Single and paired substitutions in a nanobody against a Nocardia TerD family protein

The target is a TerD family protein from the bacterium Nocardia, and the sequence used here may be only one domain of it. The family is best known for its association with tellurite resistance. The binder is a nanobody, a single antibody domain that reaches its target mainly through three loops, CDR1, CDR2 and CDR3. Both chains are numbered sequentially from the first residue shown, so antibody numbering schemes do not apply. All structures and all changes in binding described here are computed predictions, and no experiment has confirmed them.

Target sequence: MSVPLLDGDGAPLDCVEWALGWDSLESALGVEVDPGVAVANRFDVNLAALMFSGEQLVDVVFHEHLMSADGAVRHTGDNLTGEGVGANEHILVDLSRISDAVTSIFFTATSYTAMPFTEIPNSYCRVTDPTTLLDIARYTLTGSSDTAFVVGKLTRTPVEWVFAGIGVGAPATHVAEMVPYLAPYLP

Starting binder sequence: DVQLVESGGGLVQPGGSLRLSCAASGDIFSIITEGWYRQAPGKQRELVATIEFYGLIEYADSVKGRFTISRDNAKNTVYLQMNSLRPEDTAVYYCNALRVVRGPIYEDYWGQGTLVTVSS

A model of the two together, with the target as the first chain:
């Protein structure tokens, strides 16, 4: 189901934020560990955005390519520890700056070390209006036995951008491997 | 597991053109970077051009404006269009692919090379 991206006044949003969060090893185990040893190497979950023109992949924003060529999509970088309140990784999308050639943007989460989401405590993904901090959507990832997840997509219409949740698992461990799993959801 | 098959090398006069092809088979959706390298006699292998799976292209300074890398996803083939060829472009050209094995673990694959000779 696709929904328009609107603010509280019914005006089109200029920006949306995708956020990926999970608990640290210390929180999951209920014990204190040395910060640089255990936490940095336990959970490495990556949020990515894949930008399409029709069926053609034209850009990807992820931890090794932090900003799209048009400047519209920006990854805030890895949270190495998973510590603190709130999400660990963020992608900001400036809907007004997205290149006219781009027709859809997909969001994925991958477990880079191949640990399935059933083993990553309290993992979730949120879509938010960054100006109000209110959720547009929220997805629990913890119950999935897969190593990757197609979270949802943004689609350009003649009037506005719309959001649709997807929520399908995949056995990938890198964003490049996600591309075949997006094909059913392309226009 | 990836196999790379190169073609298109040969003898050409200065100012001429050649188009190299590199067809990939196997785990092609795990390929993250493809490219062309070359090695002239008595020299180290050098980068010519790369293309990322998301489309970013880079060229060595010595070939910018003369060479163009491109990819045909339907044929799983990467091309190097070489124009305005000079004698110093004479080398064995190698296709390369970088593949994700698992997460942060990558492997390089190389073709066997194709000879390009630029001479009168």
């Amino acid at each position: 189901m696709s929904v328009p991206l609107l603010d509280g006044d019914g005006a089109p949003l200029d920006c949306v934020e995708w956020a990926l969060g999970w608990d640290s090893l210390e929180s999951a185990l209920g014990v204190e560990v040395d910060p640089g040893v255990a936490v940095a190497n336990r959970f490495d979950v990556n949020l990515a955005a894949l930008m399409f023109s029709g069926e053609q992949l034209v850009d990807v924003v992820f931890h090794e390519h932090l900003m799209s060529a048009d400047g519209a999509v920006r990854h805030t970088g890895d949270n190495l520890t998973g510590e603190g309140v709130g999400a660990n990784e963020h992608i900001l999308v400036d809907l007004s700056r997205i290149s006219d050639a781009v027709t859809s943007i997909f969001f994925t989460a991958t477990s880079y070390t191949a640990m399935p989401f059933t083993e990553i405590p309290n993992s979730y993904c949120r879509v938010t209006d960054p100006t109000t901090l209110l959720d547009i959507a929220r997805y629990t990832l913890t119950g999935s036995s897969d190593t990757a997840f197609v979270v949802g997509k943004l689609t350009r219409t003649p009037v506005e951008w719309v959001f649709a949740g997807i929520g399908v698992g995949a056995p990938a461990t890198h964003v490049a491997e996600m591309v075949p799993y997006l094909a059913p959801y392309l226009p | 597991d990836v196999q790379l098959v190169e073609s298109g090398g040969g003898l050409v006069q200065p100012g001429g053109s050649l188009r190299l092809s590199c067809a990939a088979s196997g785990d092609i959706f795990s390929i993250i970077t493809e490219g062309w390298y070359r090695q002239a006699p008595g020299k180290q292998r050098e980068l010519v051009a790369t293309i990322e799976f998301y489309g970013l292209i880079e060229y060595a300074d010595s070939v910018k404006g003369r060479f163009t890398i491109s990819r045909d996803n339907a044929k799983n083939t990467v091309y190097l269009q070489m124009n305005s060829l000079r004698p110093e472009d004479t080398a064995v050209y190698y296709c390369n692919a970088l593949r994700v094995v698992r997460g942060p673990i990558y492997e390089d694959y190389w073709g066997q090379g194709t000879l390009v000779t630029v001479s009168s």

The site on the target combines a strand (L57, V58, D59, V60), the loop residues after it (F62, E64, H65), a second loop (Y112, T113, A114), and a stretch running from T173 and H174 into a helix (V175, A176, E177, P180). It is a mixed surface: greasy patches beside two acidic residues, E64 and E177. In the starting model, CDR1 of the binder places F29 against P180 and hydrogen-bonds E177 through S30. In CDR2, F53 sits on L57, V60, V175 and A176, while Y54 covers D59, V60, F62 and H65. In CDR3, V100 meets H174, R102 meets A114, P104 meets Y112, the backbone of G103 hydrogen-bonds T173, and Y106 hydrogen-bonds E64 and Y112. This starting binder is the first reference. Each design changes the current reference, and a substitution is carried forward only when its design replaces that reference.

The first design is V100->E, in CDR3. V100 is a small nonpolar residue resting on the target's H174. What the V100->E variant does to binding, relative to the reference, is predicted to be a large reduction. The model finds no reliable placement for E100. A likely reason is charge: the substitution puts an acid into a site that already holds E64 and E177. The reference is unchanged.

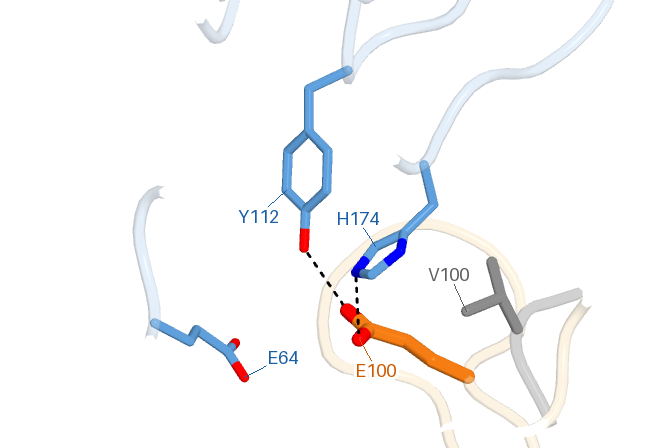
Close-up of V100->E with target residues E64, Y112 and H174; the old side chain is gray, the new one orange and the target's residues blue. Only one of the repeated predictions is pictured each time, with dashes for its possible hydrogen bonds; the description keeps to bonds found in a majority of the models.

The next design is G103->S, also in CDR3. G103 has no side chain, and its backbone hydrogen-bonds the target's T173. If G103->S is applied to the binder, predicted binding goes down, plainly but not drastically. S103 has no dependable position in the model, so its contacts cannot be read. Perhaps there is little room here for even a small side chain. The reference stays as it was.

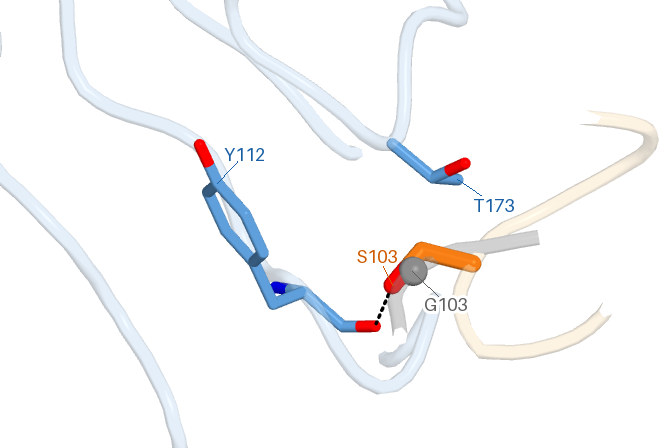
Close-up of G103->S with target residues Y112 and T173.

Now look at F53->Y, in CDR2. F53 lies on the target's L57, V60, V175 and A176, and the substitution keeps the ring but adds a hydroxyl. Predicted call: strongly reduces binding. The model does not place Y53 with confidence. The probable cost is a polar group brought to a largely nonpolar patch. F53 is kept.

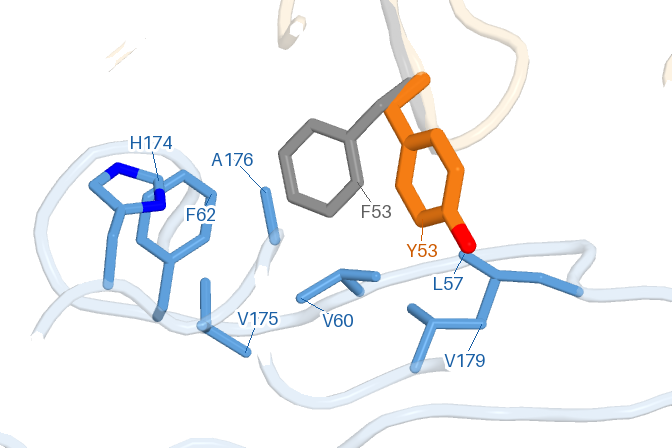
Close-up of F53->Y, laid onto the earlier design's pose, with target residues L57, V60, F62, H174, V175, A176 and V179.

The same position is tested with F53->N, which swaps the ring for a short polar amide facing those same four target residues. What the F53->N variant does to binding, relative to the reference, is predicted to be a large reduction. Again no trustworthy pose emerges. Asparagine offers little to a greasy surface, which probably accounts for the loss. The reference does not move.

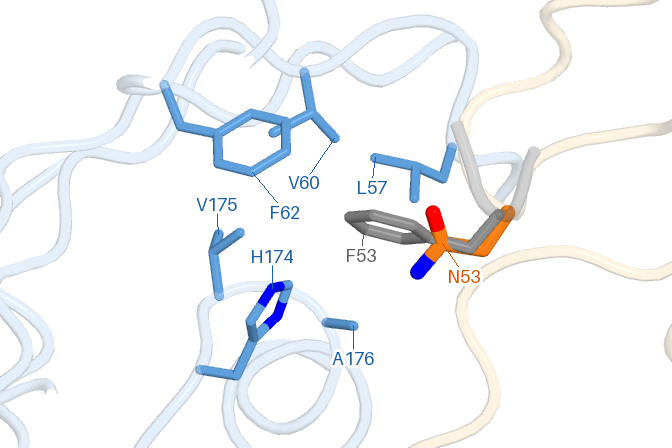
Close-up of F53->N, laid onto the earlier design's pose, with target residues L57, V60, F62, H174, V175 and A176.

The next design joins two substitutions, F53->P/Y106->K. F53 has the contacts just described, and Y106, in CDR3, hydrogen-bonds the target's E64 and Y112. If F53->P/Y106->K is applied to the binder, predicted binding goes down by a large margin. Neither new residue is placed reliably. Proline lacks the aromatic ring, which may matter, but this design alone cannot divide the blame between the two positions. Neither substitution is carried forward.

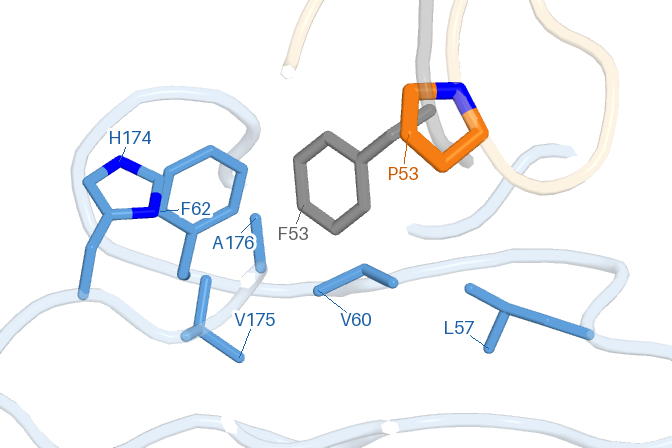
Close-up of F53->P, laid onto the earlier design's pose, with target residues L57, V60, F62, H174, V175 and A176.

Consider P104->A, in CDR3, where P104 packs against the target's Y112. Predicted call: does next to nothing to binding. A104 makes only slight contact with Y112, and the hydrogen bond from the binder's S30 to E177 disappears as well. Neither contact, then, seems to carry much weight in the prediction. With no gain, P104 stays in the reference.

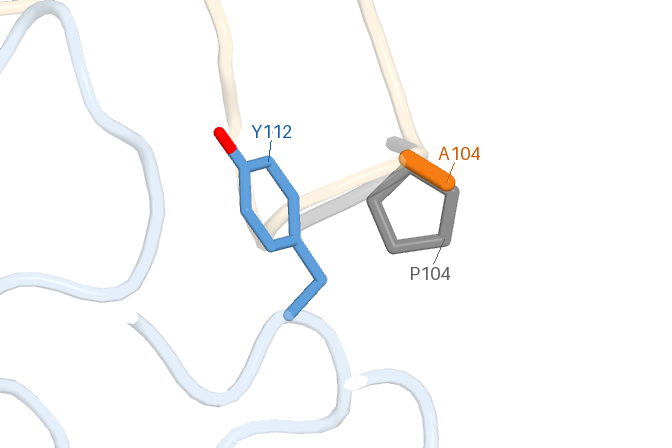
Close-up of P104->A with target residue Y112.

The next design is I32->V/Y106->K. I32, in CDR1, only grazes the target's H174 and A176, and Y106 still hydrogen-bonds E64 and Y112. What the I32->V/Y106->K variant does to binding, relative to the reference, is predicted to be an improvement. V32 keeps the same light contacts, while K106 forms a salt bridge with E64. Opposite charges make K106 the likelier contributor, although the two substitutions are not separated. Both are carried forward, and this design becomes the reference.

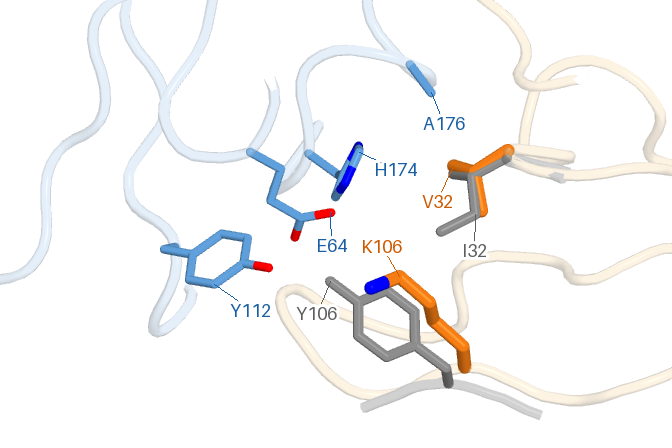
Close-up of I32->V/Y106->K with target residues E64, Y112, H174 and A176.

On the new reference comes Y54->L, in CDR2. Y54 covers the target's D59, V60, F62 and H65. If Y54->L is applied to the binder, predicted binding goes down, and by a lot. L54 has no confident location. Leucine is nonpolar and fairly large but has neither ring nor hydroxyl, so one of those features probably matters here. Y54 remains.

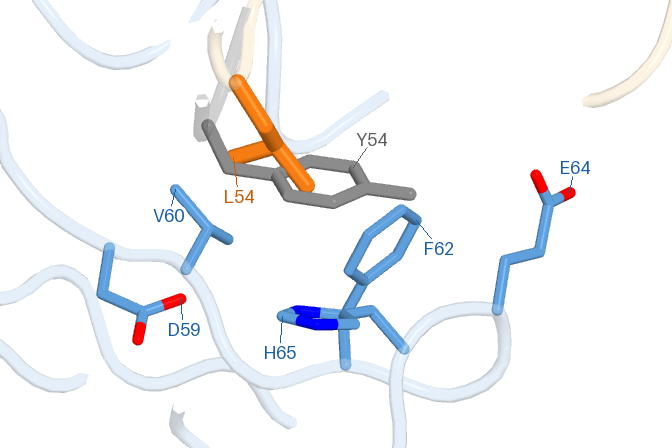
Close-up of Y54->L with target residues D59, V60, F62, E64 and H65.

Another pair is F53->Y/G103->Q. In this reference F53 touches the target's L57, V60, F62, H174 and A176, and the backbone of G103 hydrogen-bonds T173. Predicted call: strongly reduces binding. Neither Y53 nor Q103 receives a dependable pose. F53->Y alone was also predicted to be much worse on the earlier reference, so it may account for much of this result, but the share due to Q103 is unknown. The reference is unchanged.

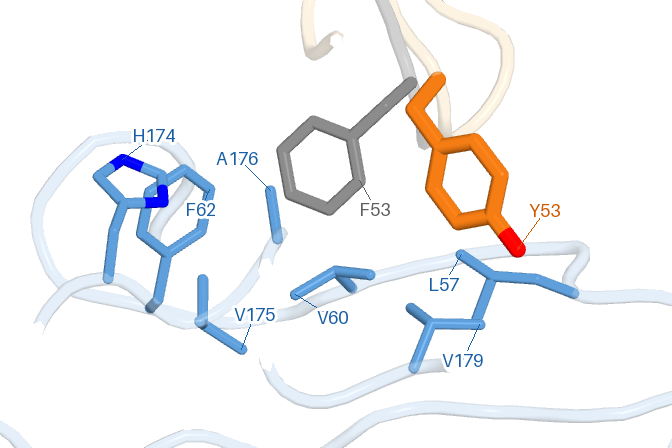
Close-up of F53->Y, laid onto the earlier design's pose, with target residues L57, V60, F62, H174, V175, A176 and V179.

The next design is Y54->S, at the residue that covers D59, V60, F62 and H65. What the Y54->S variant does to binding, relative to the reference, is predicted to be a large reduction. The model cannot settle S54. Serine keeps a hydroxyl but loses the ring, and leucine lost the ring too, so the ring is the shared suspect. Y54 stays.

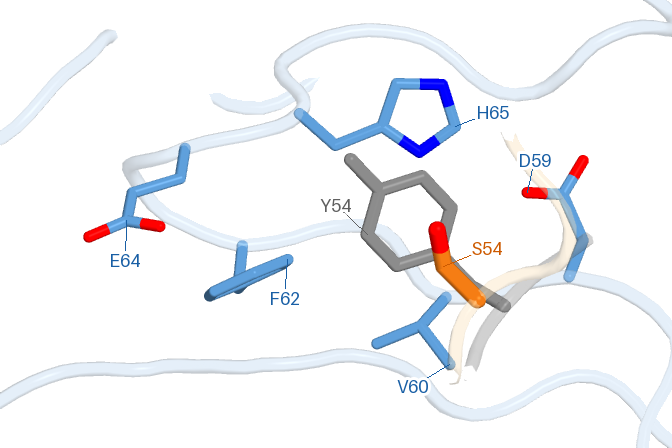
Close-up of Y54->S with target residues D59, V60, F62, E64 and H65.

Turn to S30->G, in CDR1, where S30 hydrogen-bonds the target's E177. If S30->G is applied to the binder, predicted binding goes up. G30 now forms a backbone-to-backbone hydrogen bond with A176. Elsewhere, Y54 loses its contact with D59, and K106 loses its salt bridge with E64. The new bond may help, but the contacts as a whole do not clearly explain a gain. G30 is carried forward in the new reference.

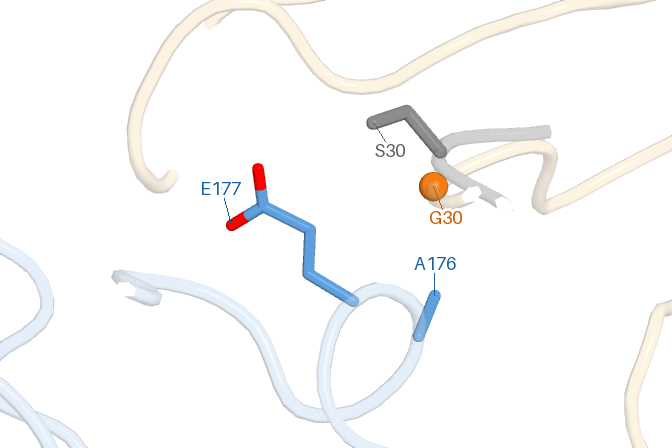
Close-up of S30->G with target residues A176 and E177.

Next is I31->T, in CDR1, where I31 makes only marginal contact with the target's A176. Predicted call: does essentially nothing to binding. T31 touches A176 just as lightly, which fits a position at the margin of the interface. The reference keeps I31.

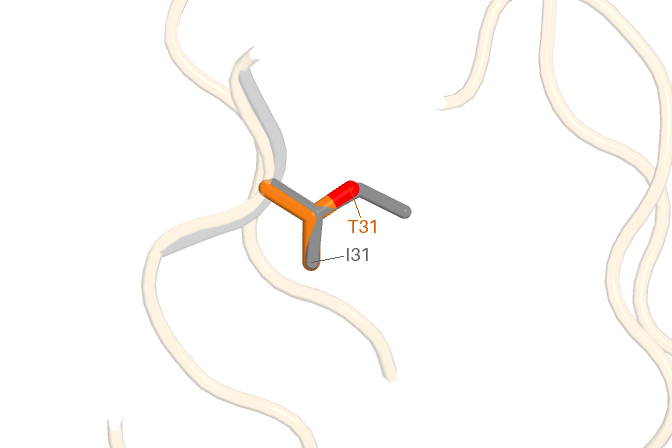
Close-up of I31->T; no target residue is close enough to be drawn.

The following design is G103->A, the smallest side chain that can be added to the glycine whose backbone hydrogen-bonds T173. What the G103->A variant does to binding, relative to the reference, is predicted to be a reduction, plain rather than large. Yet A103 keeps that hydrogen bond and adds packing on Y112 and T173. The contacts do not explain the loss; a hidden cost of fitting any side chain here is one possibility. G103 stays.

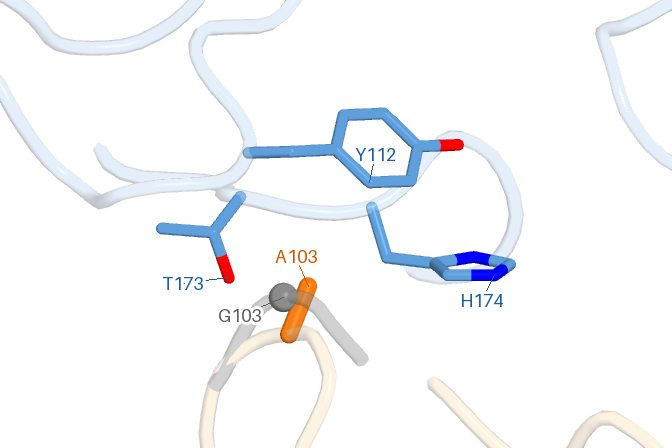
Close-up of G103->A with target residues Y112, T173 and H174.

The next pair is F29->N/I31->T, both in CDR1. F29 packs on the target's P180, and I31 just reaches A176. If F29->N/I31->T is applied to the binder, predicted binding goes up. The side chain of N29 hydrogen-bonds the backbone of E177 and packs on E177 and P180, while T31 still only skims A176. F53 loses its contact with H174. Since I31->T alone changed almost nothing, N29 is the likelier source of the gain, though it is not tested by itself. Both substitutions enter the reference.

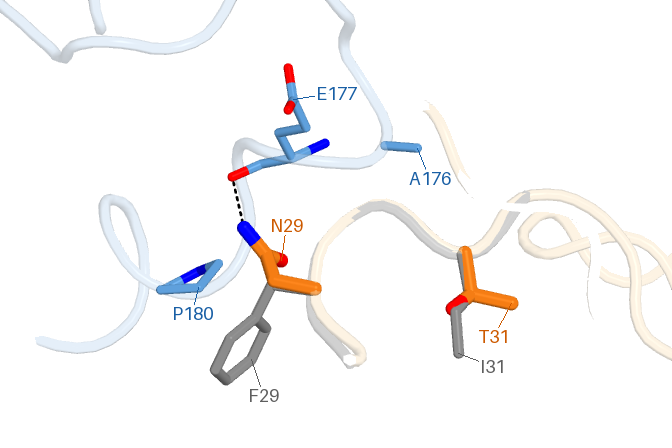
Close-up of F29->N/I31->T with target residues A176, E177 and P180.

Position 103 returns with G103->I, a bulky, branched replacement for the glycine bonded to T173. Predicted call: strongly reduces binding. I103 packs on Y112, T173 and H174, but the backbone hydrogen bond is gone. V100 also loses E177, R102 loses A114 and P104 loses Y112, while F53 regains H174. The bulk of isoleucine probably disturbs the neighboring contacts. The reference keeps G103.

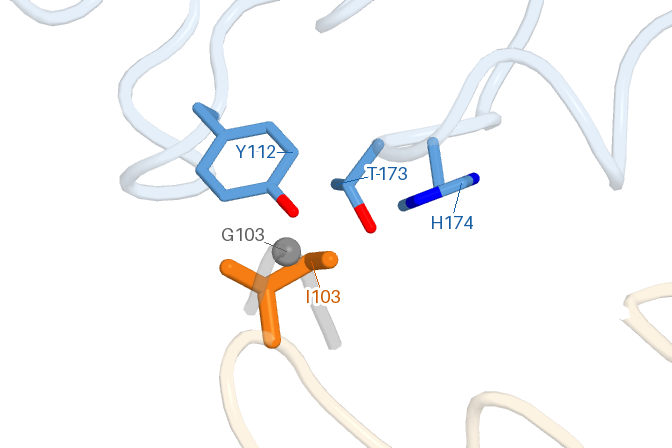
Close-up of G103->I with target residues Y112, T173 and H174.

The last design is G30->Y/F53->V. In the current reference G30 lightly touches the target's A176 and E177, and F53 packs on V60, F62, V175 and A176. What the G30->Y/F53->V variant does to binding, relative to the reference, is predicted to be a large reduction. Neither new residue is placed with confidence. Valine is nonpolar but much smaller than phenylalanine, which may leave the patch poorly covered; the effect of Y30 cannot be separated. Neither change is kept.

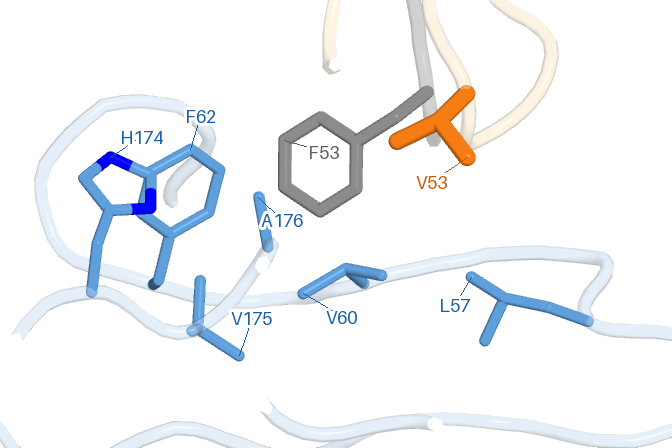
Close-up of F53->V, laid onto the earlier design's pose, with target residues L57, V60, F62, H174, V175 and A176.

The best design overall is therefore the F29->N/I31->T design, which also carries S30->G, I32->V and Y106->K. It is predicted to bind far better than the starting binder, and its modelled interface is confident.

Final binder sequence: DVQLVESGGGLVQPGGSLRLSCAASGDINGTVTEGWYRQAPGKQRELVATIEFYGLIEYADSVKGRFTISRDNAKNTVYLQMNSLRPEDTAVYYCNALRVVRGPIKEDYWGQGTLVTVSS

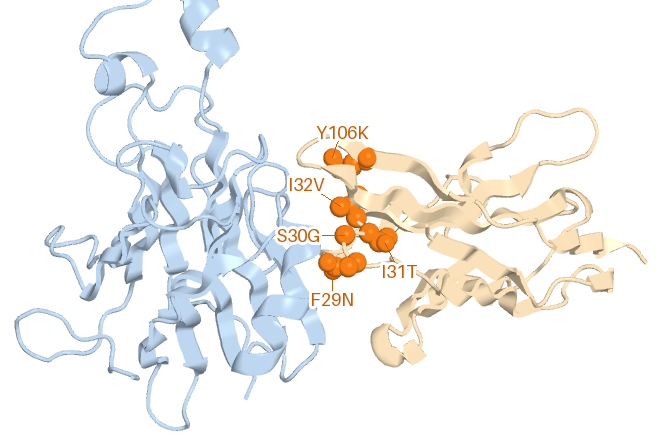
The whole final complex, with the target pale blue, the binder pale orange, and the side chains that differ from the start shown as orange spheres.

What does this target want from a binder? The predictions favor an aromatic, fully nonpolar side chain at position 53, over V60, F62, V175 and A176. Tyrosine and asparagine each fail there alone, while proline and valine fail only in pairs. Position 54 favors tyrosine over V60, F62 and H65, since neither leucine nor serine replaces it. Position 103 favors glycine, whose backbone bonds T173: alanine and serine are predicted to cost binding, isoleucine costs more, and glutamine was seen only in a pair. At position 100, a small nonpolar residue near H174 and E177 is favored, and an acid is best avoided.

The edges are more forgiving. Asparagine at 29, reaching the backbone of E177, looks favorable, and glycine at 30 is predicted to help. Position 31 accepts isoleucine or threonine, and 104 tolerates alanine in place of proline. Lysine at 106 suits the acidic E64 in principle, but it gained only alongside I32->V, and its salt bridge later vanished without a predicted loss, so that lesson stays tentative.